The binder covers a largely helical face of an HxlR-family DNA-binding transcriptional regulator from Chitinophaga arvensicola. This surface combines a hydrophobic patch with charged and polar side chains and a few short stretches of loop. All structures and changes in binding described here come from computation, not experiment.

Target sequence: MITESLPDNEACAGSLKNMLDALSVINGKWKLALILCLVQSSKRFNEIQQEIPGISSRILAKELKDLELNDFIKRHVYPTTPVSIVYEATAYSRTLKNVIGELSTWGGQHREKIKASMRKQS

Starting binder, an 86-residue minibinder: SYEEEREEVLDIIETLMRVLSRIYSALEEEEEKGKGGKSKEKKKKIRAAMKILYKAYEEIKKNPDGDFLQVYFDALMQVLDILFSN

Co-folded model of the target and the binder:
């Protein structure tokens, strides 16, 4: 299964890890929930926590930091009294729709092609 | 394992439905305050997304040997298409 065509240098291994890390957003319940929550409107920490039942403050802080490091959200500091910290989904997060859509479309088309081949066209 | 992954996907779908339900409630409060110029449109989108997630959840639960990842990704694509359209 593993072939000589797979890159074995550190740069290629790093690229694969980065891709798998990005895809983890698709499989994780907290990160997807956070993105959906923030796409609707920018929110403060406590507002986010109220919209995601069962998330602890510790987990929420960790997940927001991970999403920020991956550029799926931005943290804004506004000069209000007291200072406001607001989280917002970035335009980059919207690219996840395209990735998920392509995977779903290709998988469905592939499955239909295999089903049709097994039925011998009728 | 397959069963652990299937249960994780069900947990994700349930979590997303609960999040959307909370957002829906917040939009209803905005409408009652007269601030909801776009709240009606957003509520329709959220209701459609929740219906899609519910159907996917039920399909996966009913078919323990089914292709739960395909069902999940199909549903997620539709949900994101609806919710990211603005």
């Amino acid at each position: 299964m593993i072939t000589e065509s797979l890159p074995d240098n550190e740069a290629c291994a790093g690229s694969l890890k980065n891709m798998l890390d990005a895809l983890s957003v698709i499989n994780g319940k907290w990160k997807l929930a956070l993105i959906l929550c923030l796409v609707q409107s920018s929110k403060r920490f406590n507002e986010i926590q109220q919209e995601i039942p069962g998330i602890s403050s510790r987990i929420l802080a960790k997940e927001l930091k991970d999403l920020e490091l991956n550029d799926f959200i931005k943290r804004h500091v506004y000069p209000t009294t007291p200072v406001s910290i607001v989280y917002e989904a970035t335009a980059y997060s919207r690219t996840l729709k395209n990735v998920i859509g392509e995977l779903s479309t290709w998988g469905g088309q592939h499955r239909e092609k295999i089903k049709a081949s097994m039925r011998k066209q009728s | 394992s397959y069963e652990e992954e299937r249960e994780e996907v069900l947990d994700i779908i349930e979590t997303l439905m609960r999040v959307l339900s909370r957002i829906y409630s917040a939009l209803e409060e905005e409408e009652e305050k007269g601030k909801g110029g776009k709240s009606k449109e957003k509520k329709k989108k959220i209701r459609a997304a929740m219906k899609i997630l519910y159907k996917a959840y039920e399909e996966i639960k009913k078919n323990p040997d089914g292709d739960f990842l395909q069902v999940y990704f199909d549903a997620l694509m539709q949900v994101l298409d609806i919710l990211f359209s603005n």

At the start, the binder's first helix lies along target residues 28 to 53, while its third helix reaches Leu32 and the target's stretch from Ser93 to Ser104. Each round edits the baseline, the best design up to that point.

## Round 1: position 27

Binding-wise, the variant with tyrosine in place of Leu27 is predicted to be essentially unchanged. In the binder's first helix, the leucine has no steady contact with the target, and the larger tyrosine only grazes the target's Gln40. The baseline keeps leucine.

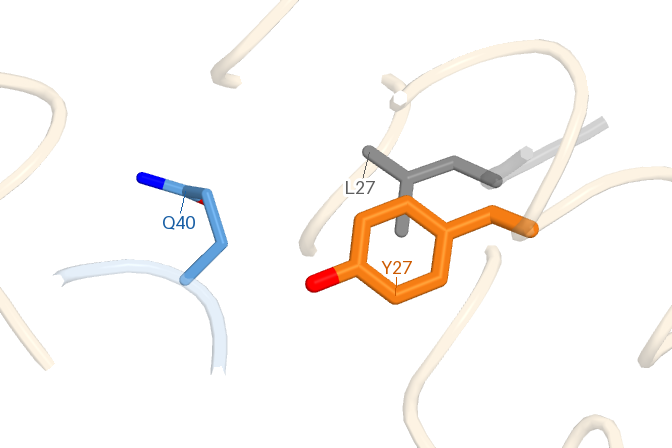
Tyrosine in place of Leu27 near the target's Gln40, with the old side chain gray, the new one orange and target residues blue. These views use one predicted model apiece and draw its polar contacts as dashes; the discussion ignores those that don't recur across predictions.

## Round 2: position 84

Next comes isoleucine in place of Phe84, which makes little difference to predicted binding. Near the end of the third helix, phenylalanine rests against the target's Val39, Ser93 and Arg94, and its backbone hydrogen-bonds to Arg94. Isoleucine keeps only the packing with Val39 and Arg94, which suggests that the aromatic ring is dispensable. The edit is not carried forward.

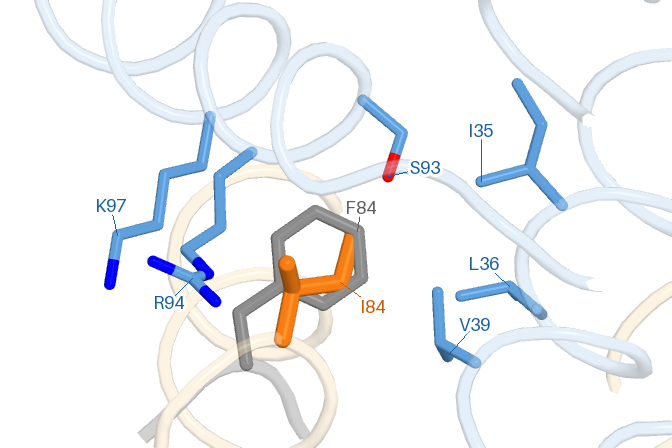
Isoleucine in place of Phe84, with target residues including Val39, Ser93 and Arg94.

## Round 3: position 80

For binding to the target, alanine in place of Leu80 is predicted to be detrimental. This third-helix leucine lies against the target's Lys97, whereas the alanine variant cannot be placed on the target with confidence. A methyl group probably leaves too much space unfilled, and leucine stays.

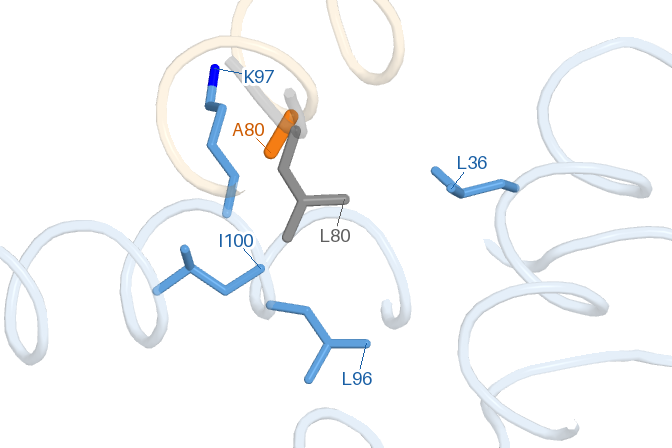
Alanine in place of Leu80, with the target's Leu36, Leu96, Lys97 and Ile100.

## Round 4: position 39

With isoleucine in place of Ser39, binding would probably be about the same. Neither side chain makes lasting contact with the target from this spot in the second helix, so the added hydrophobic surface has no evident partner. The baseline stands.

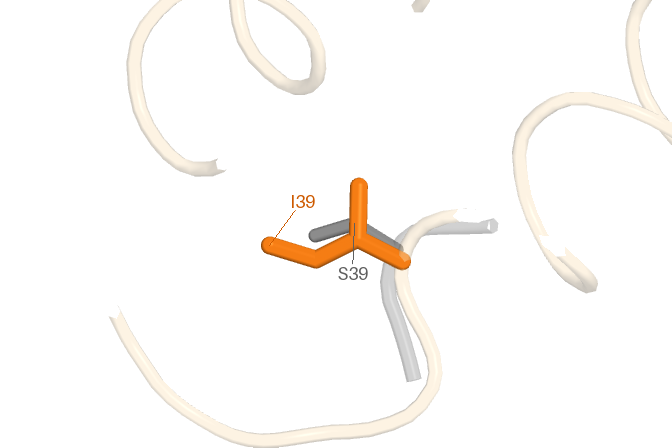
Isoleucine in place of Ser39, with the old binder overlaid on the new pose and no target residue near enough to draw.

## Round 5: position 72

In binding terms, the variant with phenylalanine in place of Tyr72 is predicted to be level with the baseline. The third-helix tyrosine brushes the target's Ile26 and Leu32, and phenylalanine brushes only Leu32. Elsewhere, new hydrogen bonds to the target's Gln40 accompany some lost packing. The hydroxyl seems to matter little, and tyrosine is retained.

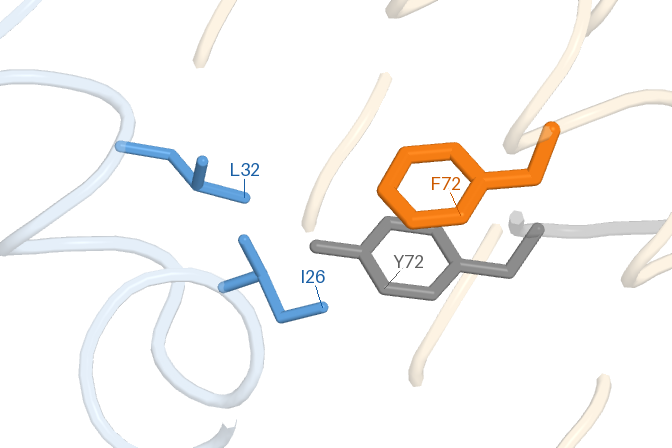
Phenylalanine in place of Tyr72, with the target's Ile26 and Leu32.

## Round 6: position 23

Consider aspartate in place of Ile23, which hurts predicted binding. The isoleucine extends from the first helix to meet the target's Gln40, but the aspartate variant has no reliable bound arrangement. A short, charged side chain likely sacrifices nonpolar packing and is costly to shield from water. The edit is dropped.

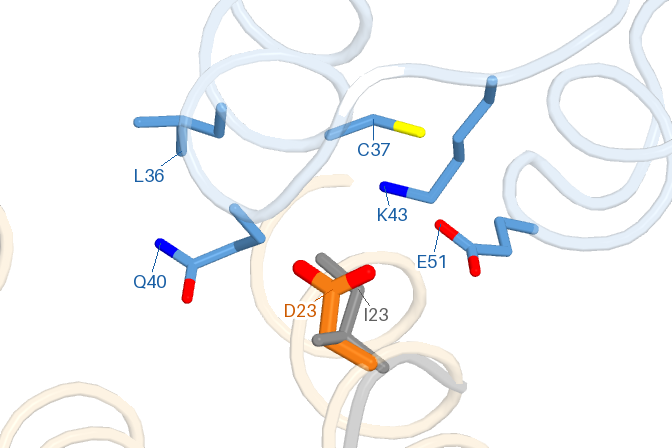
Aspartate in place of Ile23, overlaid on the earlier design's pose, with target residues including Cys37, Gln40 and Glu51.

## Round 7: position 77

For binding, lysine in place of Met77 is predicted to be beneficial. From the third helix, methionine only skims the target's Ile100 and Gly101, while lysine settles against Gly101. Glycine leaves the target's helix exposed, and lysine may lay its hydrocarbon stem there while keeping its charge in water. This variant becomes the baseline.

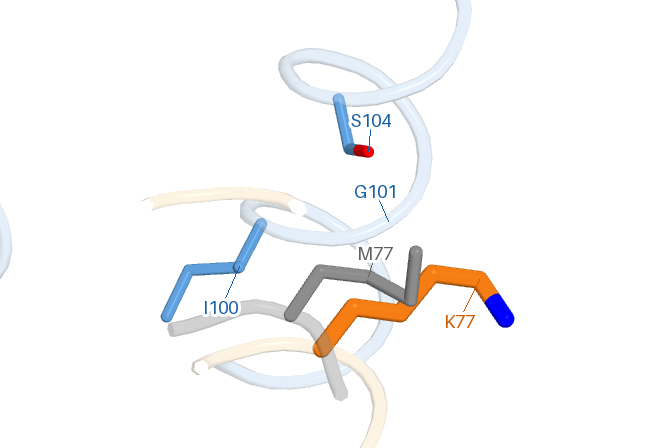
Lysine in place of Met77, with the target's Ile100, Gly101 and Ser104.

## Round 8: position 22

If glycine were put in place of Arg22, binding would probably be severely compromised. This first-helix arginine hydrogen-bonds to the backbone of the target's Gln50 and lies across Glu51 and Pro53. Glycine keeps none of this and may also loosen the helix. New contacts with the target's Trp30 and Ile26 evidently fail to compensate, so arginine stays.

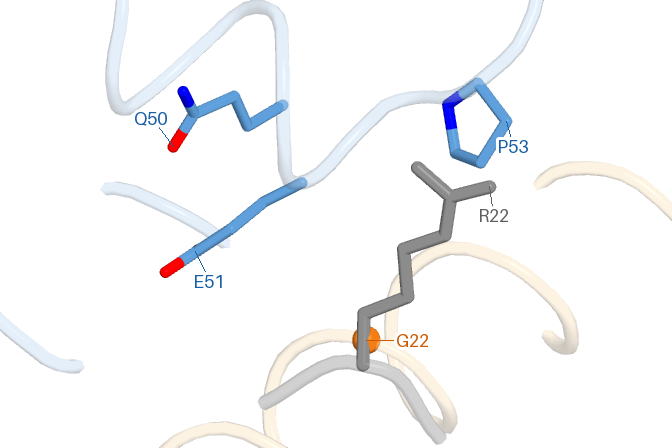
Glycine in place of Arg22, with the target's Gln50, Glu51 and Pro53.

## Round 9: positions 19 and 26

Binding-wise, the variant with alanine in place of Val19 and lysine in place of Ala26 is predicted to be greatly improved. Both sit in the first helix. Valine presses on the target's Ile52, whereas alanine lightly touches Ala33 and residues 51 to 53. Position 26, previously out of steady contact, now packs against the target's Glu51 and forms a salt bridge with it.

The binder's Ile23 also reaches Glu51, its Thr15 meets Trp30, and its Ile12 trades Lys29 for Asn27. The smaller residue may let the helix reseat while the lysine supplies a complementary charge, but their contributions cannot be separated. Both edits enter the baseline.

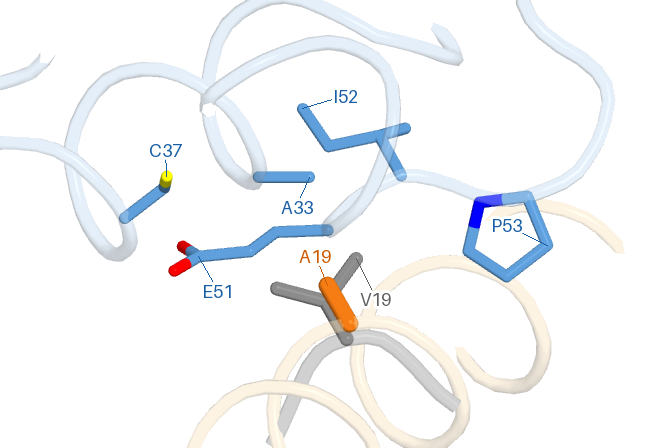
Alanine in place of Val19, with target residues including Ala33, Ile52 and Pro53.

## Round 10: position 70

Now take glutamate in place of Gln70, which weakens predicted binding. Early in the third helix, glutamine hydrogen-bonds to the backbone of the target's Ser104 and Gly108 and sits against Gly107. Glutamate hardly reaches Gly108, and the binder's Asp74 loses its bond to Ser104 too. A likely reason is that glutamate lacks the amide that can donate hydrogen bonds to backbone carbonyls. Glutamine is kept.

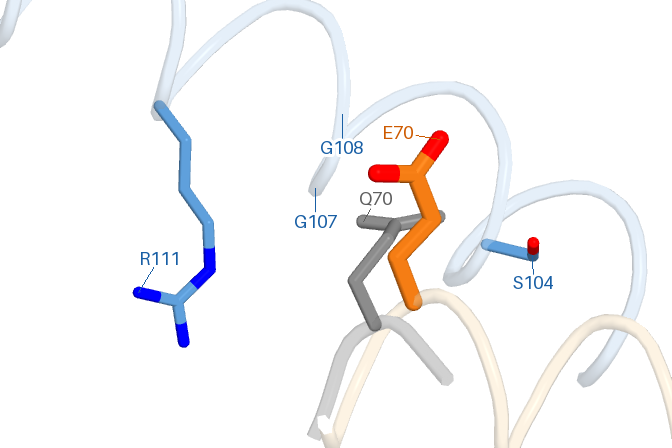
Glutamate in place of Gln70, with the target's Ser104, Gly107, Gly108 and Arg111.

## Round 11: position 12

For binding to the target, glutamine in place of Ile12 is expected to be harmful. The first-helix isoleucine nestles against the target's Asn27 and Gly28, while glutamine rests on Lys29 instead. A branched, nonpolar side chain may cover this turn better than a flexible polar one. The baseline is unchanged.

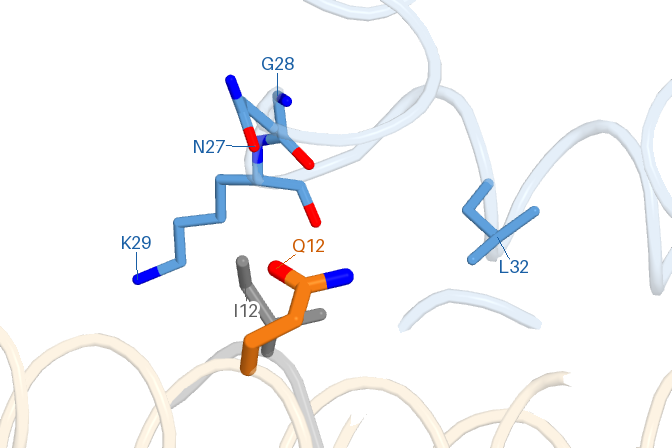
Glutamine in place of Ile12, with the target's Asn27, Gly28, Lys29 and Leu32.

## Round 12: position 16

Were tryptophan to stand in place of Leu16, binding would probably be much weaker. Midway along the first helix, leucine meets the target's Leu32 and Ala33. Tryptophan adds Leu36, but the binder's Ile12, Gln70 and Phe73 lose their packing with Asn27, Gly107 and Ile26, respectively. The bulky, rigid ring seems to disturb the wider fit, and leucine remains.

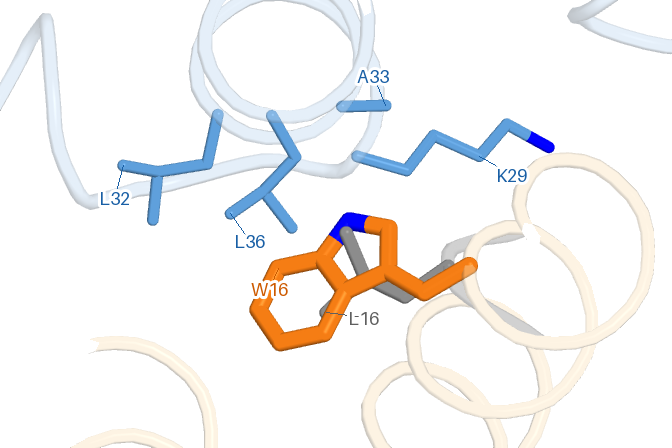
Tryptophan in place of Leu16, with the target's Lys29, Leu32, Ala33 and Leu36.

## Round 13: positions 22 and 77

In binding terms, the variant with tyrosine in place of Arg22 and valine in place of Lys77 is predicted to be badly impaired. Tyrosine lies against the target's Gln50 and Glu51 but lacks arginine's backbone hydrogen bond and Pro53 contact. Valine touches the target's Ile100 instead of Gly101 and Ser104. Either loss could be responsible, and a salt bridge gained between the binder's Asp81 and the target's Lys97 does not offset them. Neither edit is kept.

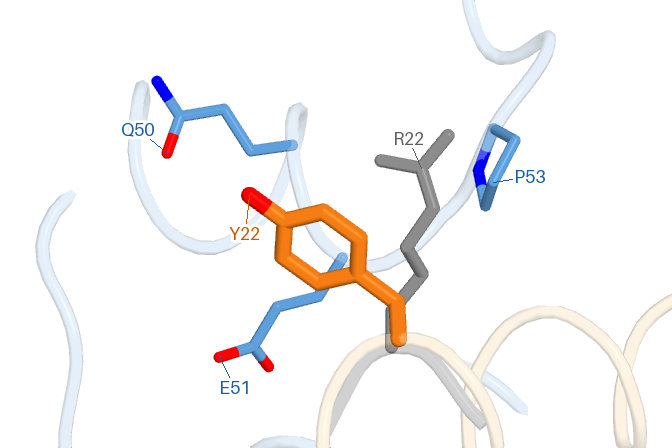
Tyrosine in place of Arg22, with the target's Gln50, Glu51 and Pro53.

## Round 14: position 84

Turning to methionine in place of Phe84, the edit helps predicted binding. In this baseline, phenylalanine contacts the target's Leu36, Val39, Arg94 and Lys97. Methionine gives up Val39 but keeps the others and the backbone hydrogen bond to Arg94, while the binder's Leu80 gains Leu36. An unbranched, flexible chain may fit more easily than phenylalanine or isoleucine, though the contacts only partly explain the gain. This is the new baseline.

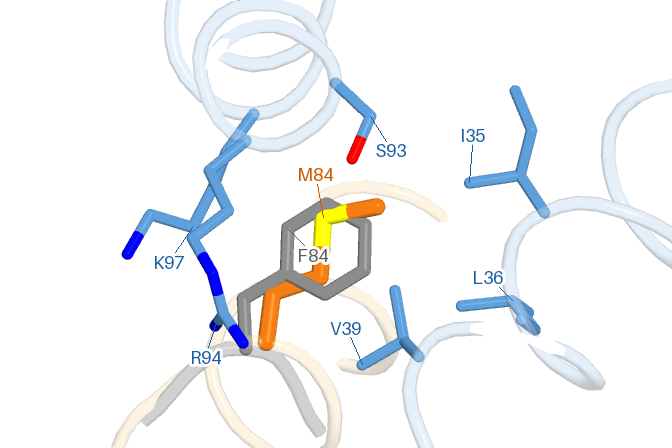
Methionine in place of Phe84, with target residues including Leu36, Val39, Arg94 and Lys97.

## Round 15: positions 26 and 80

For binding, tyrosine in place of Lys26 together with glutamate in place of Leu80 is predicted to be highly detrimental. The baseline's lysine pairs with the target's Glu51, and its leucine fits among Leu36, Lys97 and Ile100. No dependable complex emerges for the variant. Losing the charge pair and putting a carboxylate on a hydrophobic patch could both contribute, and both edits are discarded.

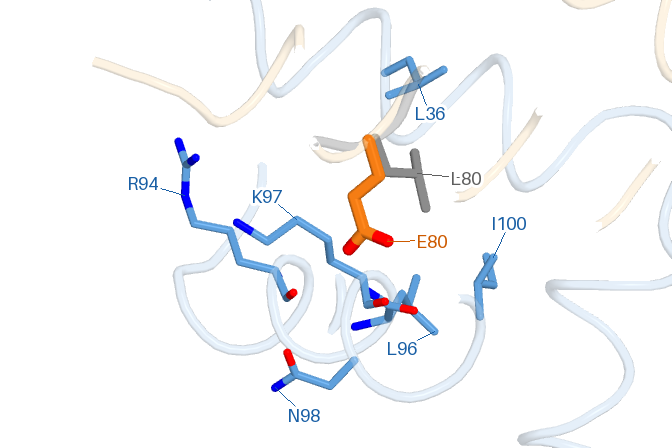
Glutamate in place of Leu80, overlaid on the earlier design's pose, with target residues including Leu36, Lys97 and Ile100.

## Round 16: positions 16 and 27

With methionine in place of Leu16 and tyrosine in place of Leu27, binding would probably be largely unaffected. Methionine keeps the target's Leu32 and Ala33 and adds Leu36, which the binder's Leu80 loses. Tyrosine again just grazes the target's Gln40. Position 16 appears to accommodate a pliable chain better than tryptophan's ring, but the pair is not adopted.

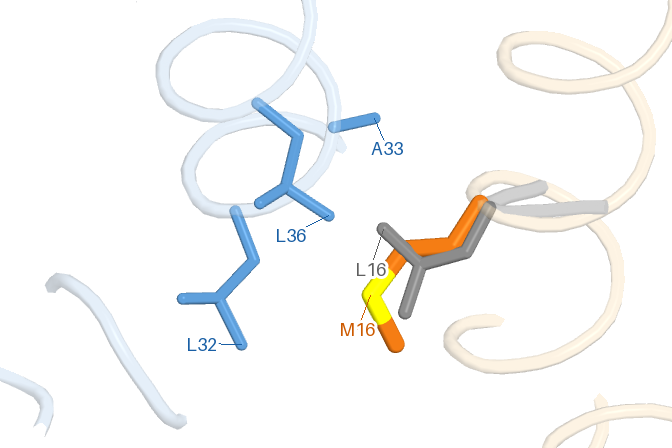
Methionine in place of Leu16, with the target's Leu32, Ala33 and Leu36.

## What the target asks of a binder

The best design is the baseline from round 14, with alanine in place of Val19, lysine in place of Ala26, lysine in place of Met77 and methionine in place of Phe84. Its interface is modelled with confidence, and its predicted binding is far better than the starting design's.

Final sequence: SYEEEREEVLDIIETLMRALSRIYSKLEEEEEKGKGGKSKEKKKKIRAAMKILYKAYEEIKKNPDGDFLQVYFDALKQVLDILMSN

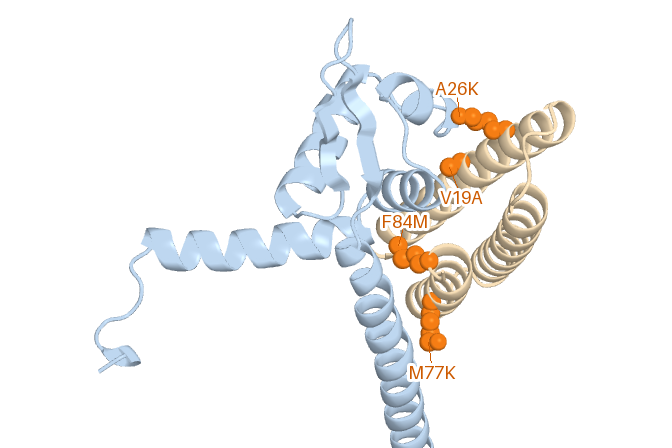
The final complex, with the target pale blue, the binder pale orange and side chains that differ from the start as orange spheres.

The predictions favor medium-sized nonpolar side chains over the target's Leu32, Ala33, Leu36 and Ile100, supplied by the binder's Leu16, Leu80 and Met84. The binder's Ile12 and Ile23 extend that packing toward the target's Gly28 and Gln40. The binder's Phe73 and Leu76 also contribute contacts but are untested.

Around this center, the predictions favor long, positive side chains: arginine at 22 and lysine at 26 by the target's Glu51, the latter alongside alanine at 19, and lysine at 77 over the target's Gly101. Position 70 suits glutamine, which can hydrogen-bond to the target's backbone.

They argue against acidic residues at binder positions 23 and 70, glutamine at 12, tryptophan at 16, and stripping back the side chains at 22 or 80. The edits tried at 27, 39 and 72, where contact is faint or absent, leave predicted binding about the same.